# Side-chain swaps in a minibinder against a Lachnospiraceae PRD domain-containing protein

Target, a PRD domain-containing protein from Lachnospiraceae: MSTENPGQTVVECGKAAGYIKMVGKKMYRVSKVLNNNGIIAINMEENQEYVLLGKGVGFGKKVSQRFEASADCTIYRLAQETERGSAKELAKSVAPEFLEIADEILREAEKTFGDTIDRRILFPLADHISFAVGRIRNHEQISNPLTDDIKVLFYSEFKVAEVLKKILKERMDIEIDEHEVGYVALHIHSALGDEKVSVAM

Starting binder, 85 residues: MSDEDKRFEKIVKRLKEEAKELMKKFKGTDDPQIRRLMKKVKKELKKLREKVKNGDDEEDILKRIVRIFELLFEVLIFDEFQKRR

This is the structural model for those sequences.
């Protein structure tokens, strides 16, 4: 009777405990360098385009260069449509600094709401922030009479959106008011995709 | 009428006021995109009033309120584009 069945080879599970296959899935090829902190790249395994955002991700990179993505960068899919148009076109037309700012807001939102955030809002959010900055620089502040309602209906989103006030003051010496924060809160809310909304009384 | 119903009615009133101000601001405009957006605002406001009157699900009412906020925001963005183009 043979005792060296294929079932005994299954006992080699100890060798299968070597979990080394994850690293090769993060190879990218540069498609366009946006700035030192942002690039457009193609994931080599998926053959799909992404925006990669993170400190230094674009530094020293050249078109067609292959590289491994750092765990510290955030990765956004480009083959999709957004409420403001193609994600790819928005990523190329918006000044890269606004993509970085939107990324920071989304990272803060993920701390508050977890993995339920739809990352597609990066692009329309960056576009919105770009226009808001333009309005403020031209002294064309908007008034949103519904800001107090937004604060009541979407309190958690509003708190996340307040991060933008700090970022814009620190990096661009721009002061935004609660009306602009309220619009950002709506962008964050639209990314949650969940039907339950906490309503403060 | 519940306290939540009173709150929703107040929000509907303010949304109607905001939409009215935007329609006044763009009165006489030939921009087809702004006209299309304002038509959508009117339709959503009508749906929202009916749902509040009928006491429909609060989550659905909130989704329509959010949709109206988004549409009003789009109008402001298109106005910005026209000035900056």

The target site combined helical residues, including F131, R135, D149, L153, Y183 and L186, with loop residues E140 to L146 and F154. The binder's helix 1 lay against P145, L146, D149 and L153, while its helix 3 ran from around F154 past Y183 to F131.

All structures and binding effects here were computed, and none has been tested experimentally. Each mutant was compared with the working design, the best one up to that point. Swaps are always in the binder, and residues numbered above 85 belong to the target.

## R7F + E80I

R7, in helix 1, only grazed V152, A200 and M201, while E80, in helix 3, rested on F131 and R135. The mutant showed enhanced predicted binding and became the working design.

The pose shifted. F7 packed against V152, L153, V199 and M201, I80 against E140 and I142, and binder K63 gained a salt bridge to D194. Nonpolar side chains probably suited these largely greasy patches, though neither swap was tested alone.

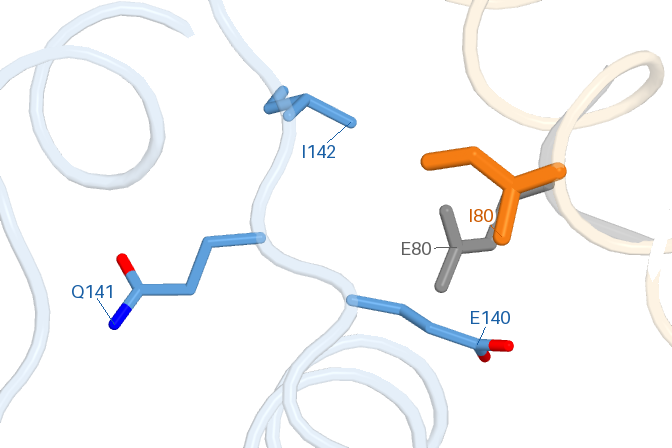
E80I near target E140, Q141 and I142, with the old binder laid onto the new pose, the old side chain gray, the new one orange and target residues blue. Here and below, any dashes link polar atoms that lie close in one sampled model; only those that persist from model to model count as bonds in the text.

## L15F + F81W

L15, in helix 1, brushed L146, and F81, in helix 3, lay against F131 and R135. Introducing both swaps brought a steep decline in predicted binding, and they were dropped.

The mutant could not be placed reliably on the target, so there were no contacts to read. Both swaps added bulk, and either might have caused crowding.

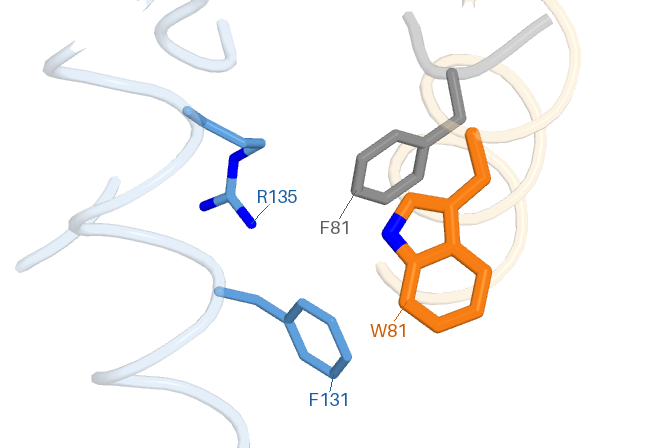
F81W beside target F131 and R135.

## I11V + R84L

I11, in helix 1, leaned on D149. Binder R84, in helix 3, lay against E140 and formed a salt bridge with it. The takeaway was that predicted binding deteriorated, so neither swap was kept.

V11 still touched D149, but binder R14 stopped packing there, and L84 met N138 instead of E140. Leucine cannot pair with a carboxylate, so the lost bridge was a plausible cost, though the shorter valine may have contributed.

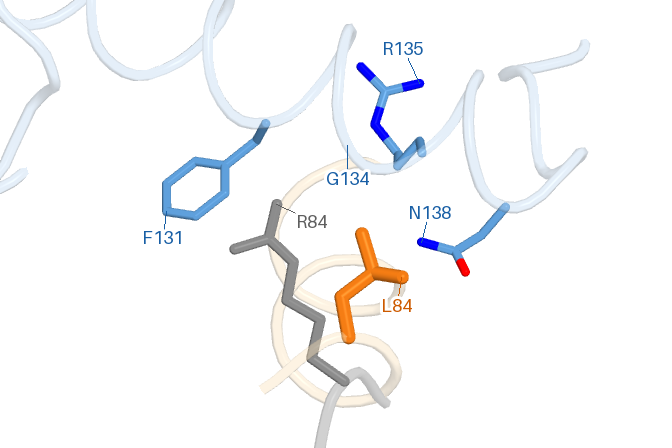
R84L near target F131, R135 and N138, with the old binder laid onto the new pose.

## F78A

F78, in helix 3, had no lasting contact with the target. When F78A entered the working design, predicted binding improved, and the swap was carried forward.

A78 made no steady contact either, and packing was lost between binder R14 and L146 and between binder I80 and I142. The contacts did not explain the gain.

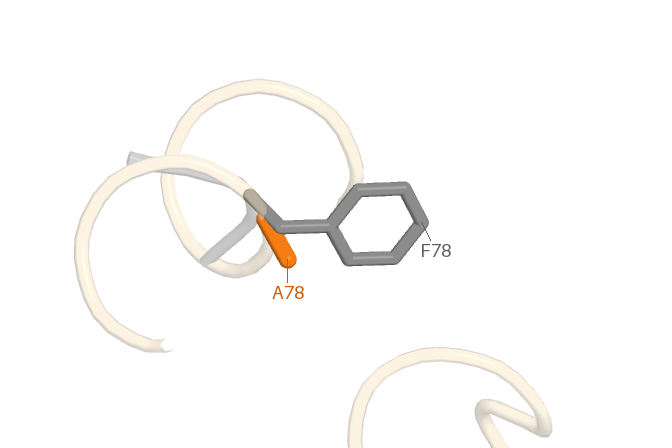
F78A, with no target residue close enough to draw.

## E70D

E70, in helix 3, hydrogen-bonded to S190. The model flagged E70D as probably looser than the working design, and it was set aside.

D70 only skimmed Y183 and L186. Aspartate keeps the charge but is one carbon shorter, and it apparently lost the bond to S190 without supplying useful packing of its own.

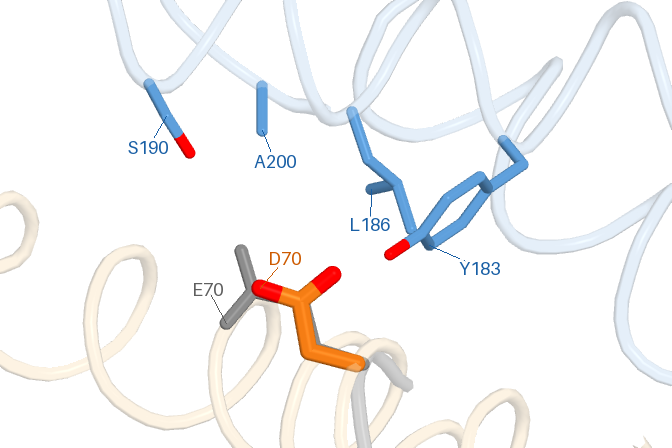
E70D among target Y183, L186 and S190.

## E70I

The same glutamate, bonded to S190, was next replaced by isoleucine. In terms of predicted binding, E70I was neither a gain nor a loss, and E70 stayed.

I70 packed against L186 and H187, and binder F73 picked up H179. Nonpolar contact seemingly made up for the hydrogen bond, a trade that aspartate could not offer.

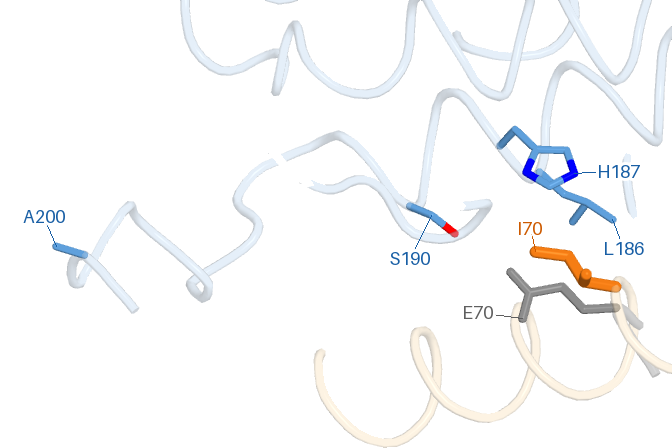
E70I among target L186, H187 and S190.

## I77L + F81R

In helix 3, I77 sat on Y183, and F81 by now had only a light touch on F131. This mutant had diminished predicted binding and was discarded.

L77 moved to F131, R135 and I142. R81 packed on F131 but came close to the target's own R84, a like charge, and binder F73 lost I150 and L186. Repulsion or the poorer seating of F73 could have been responsible.

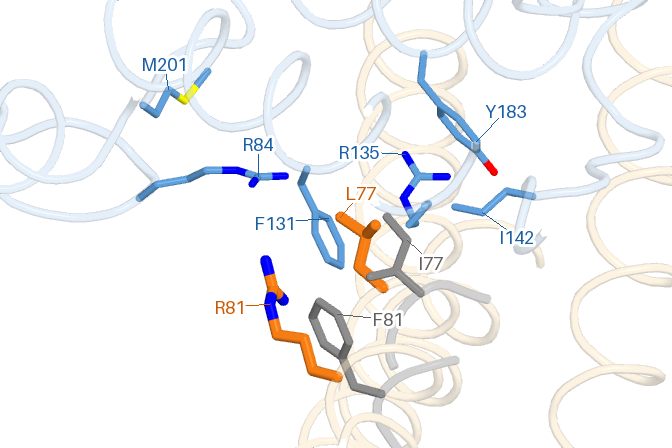
I77L + F81R near target R84, F131, R135, I142 and Y183.

## V66L

V66, in helix 3, nestled against F154. Introducing leucine produced a decline in modelled binding, so valine was retained.

L66 contacted L186 and H189 instead, and binder L62 also lost F154. The larger side chain may have been too big to sit well beside that ring.

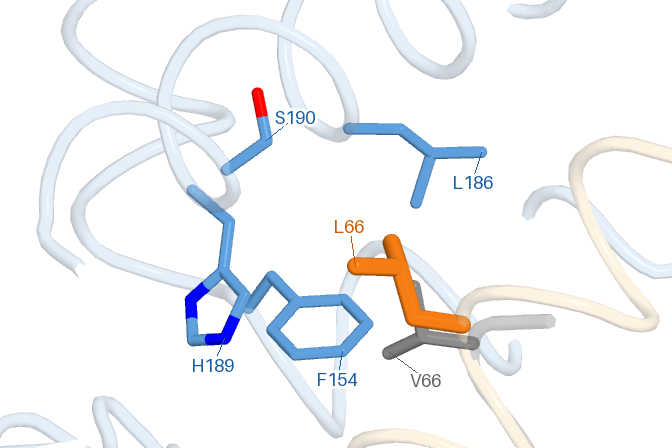
V66L among target F154, L186 and H189.

## K63R + R85Q

K63, in helix 3, just reached K196, while R85, at the binder's tail, had no steady partner. The takeaway here was that predicted binding held steady, and the working design was unchanged.

R63 only grazed D194, and Q85 stayed unengaged. Both positions appeared too peripheral for these polar exchanges to matter.

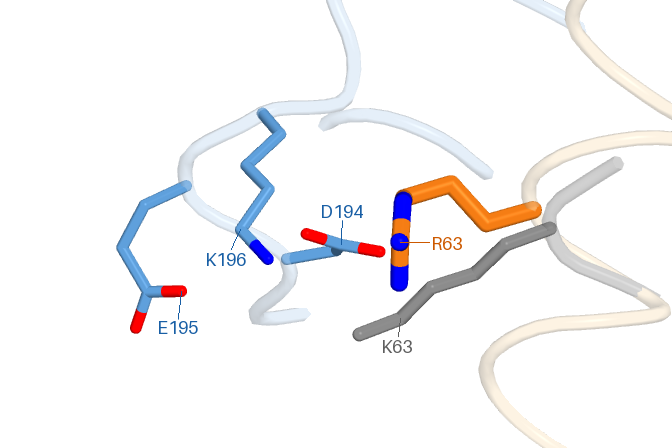
K63R near target D194, E195 and K196.

## V66I

This swap returned to V66 and its contact with F154. When isoleucine was placed there, predicted binding declined, and the mutant was dropped.

I66 kept F154, and binder R14 even gained a hydrogen bond to the P145 backbone, so the contacts showed no obvious defect. Leucine and isoleucine each add one carbon to valine, which suggested a size limit.

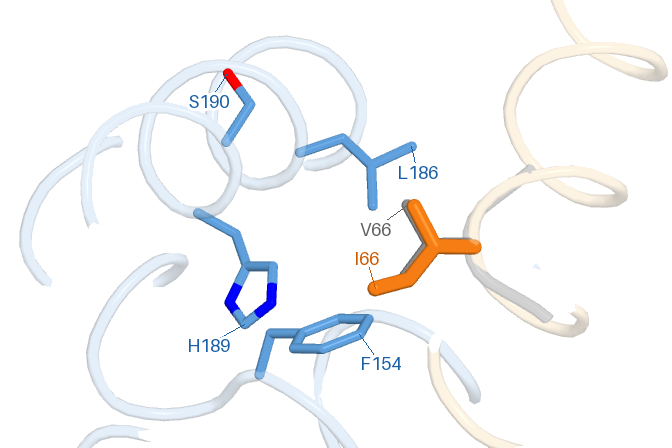
V66I among target F154, L186 and H189.

## F7Y + L62M

F7 lay on V152 and L153, and L62, in helix 3, on L153 and F154. The model flagged the pair as probably indistinguishable from the working design, and it was not adopted.

Y7 held only V152, while M62 kept both partners and added V197. Each swap preserved the general character of its side chain, which probably explained the tolerance.

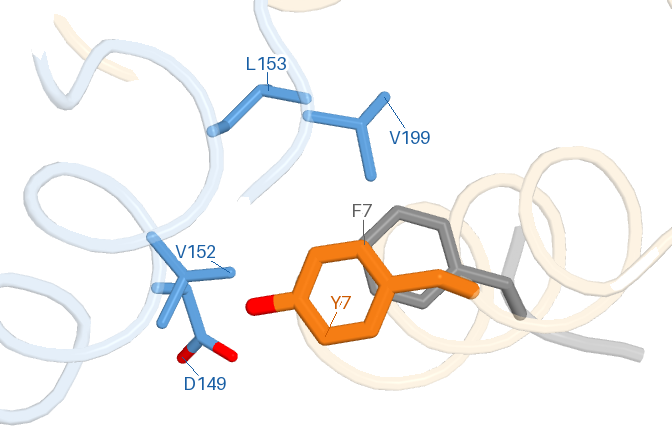
F7Y near target D149, V152 and L153.

## E18D + I77L

E18, in helix 1, rested on P145 and L146, and I77 on Y183. For predicted binding, the pair was neither a step forward nor a step back, and it was left out.

D18 retained only P145, and L77 again went to F131, R135 and I142. Since L77 was tolerated here, F81R became the likelier cause of the earlier decline, although no mutant isolated it.

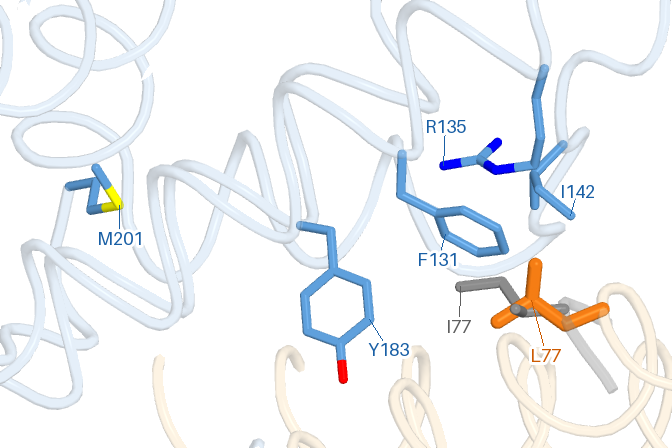
I77L among target F131, R135, I142 and Y183.

## L62M + F81D

L62 contacted L153 and F154, while F81 brushed F131. Predicted binding was preserved in this mutant, and the working design stood.

M62 packed only on F154, D81 had no lasting partner, and binder I80 regained I142. The ring at position 81 therefore seemed dispensable in this setting.

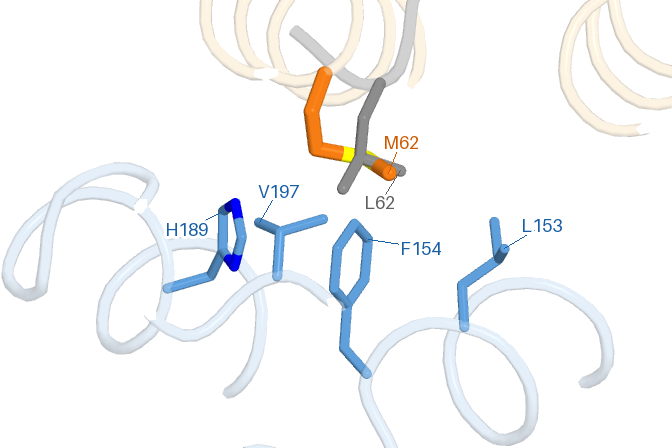
L62M near target L153, F154, H189 and V197.

## E18Y + K63R

E18 lay against P145 and L146, and K63 lightly touched K196. Introducing these swaps gave an improvement in predicted binding, and both joined the working design.

Y18 kept the same partners, while R63 had no steady contact. An aromatic ring can cover proline and leucine more fully than glutamate can. K63R had also appeared in a neutral mutant, so tyrosine was the likelier contributor, though it was never tested alone.

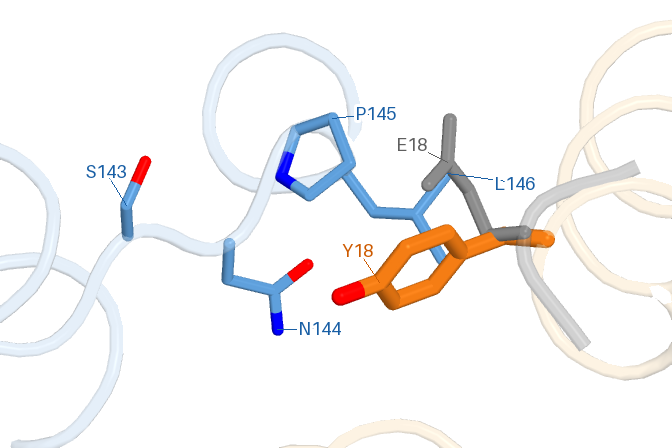
E18Y beside target S143, N144, P145 and L146.

## F7Y + L62V

F7 sat against V152 and L153, and L62 against L153 and F154. The takeaway was no real change in predicted binding, and neither swap was kept.

Y7 held both partners and hydrogen-bonded to D149, while the shorter V62 touched only F154. The new bond may have offset the lost packing, or both may have mattered little.

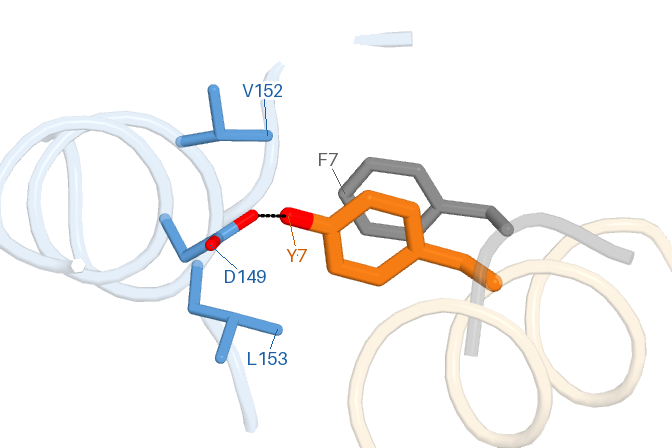
F7Y beside target D149, V152 and L153.

## F73Y

F73, in helix 3, was surrounded by I142, N144, I150, Y183 and L186. When F73Y was introduced into the working design, predicted binding improved, and the swap was kept.

Y73 preserved all that packing, added G182, and hydrogen-bonded to N144 and the backbone of H179 and Y183. The ring probably continued to fill the pocket while its hydroxyl engaged polar groups that phenylalanine had left unused.

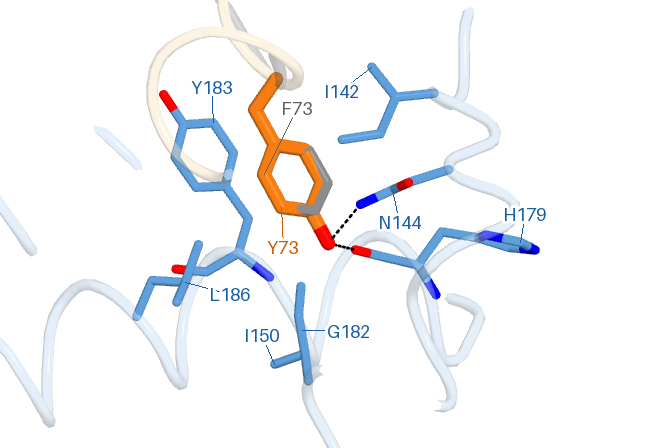
F73Y among target I142, N144, I150, H179, G182, Y183 and L186.

## The final design

The best design carried R7F + E18Y + K63R + F73Y + F78A + E80I. Its predicted binding was far better than that of the starting binder, and its interface was modelled with confidence.

Final binder: MSDEDKFFEKIVKRLKEYAKELMKKFKGTDDPQIRRLMKKVKKELKKLREKVKNGDDEEDILRRIVRIFELLYEVLIADIFQKRR

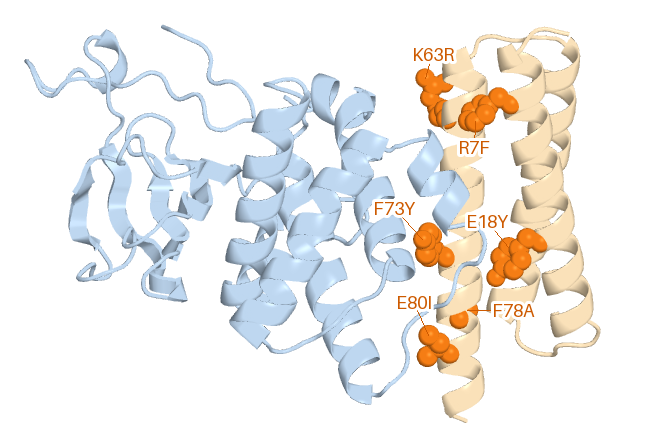
The whole final complex, with the target pale blue, the binder pale orange and the side chains that differ from the start as orange spheres.

## What this target wants from a binder

The predictions favored a mostly nonpolar face on helix 3, centered on tyrosine at 73, whose pocket offered both packing and hydrogen bonds. Around it, F69 covered L146, I150 and L186, valine suited position 66 beside F154, and I77 met F131 and Y183. Position 62 tolerated leucine, methionine or valine, and position 70 glutamate or isoleucine. Isoleucine at 80 and alanine at 78 were also retained, the latter for unexplained reasons.

On helix 1, the models favored aromatic rings at 7, against V152 and L153, and at 18, over P145 and L146, though both arrived with a second swap. I11 and L15 packed between them. Binder arginines at 14 and 84 supplied salt bridges to D149 and E140.

The predictions argued against leucine or isoleucine at 66 and aspartate at 70. They also disfavored I11V + R84L, I77L + F81R and especially L15F + F81W, without establishing which member of each pair was responsible.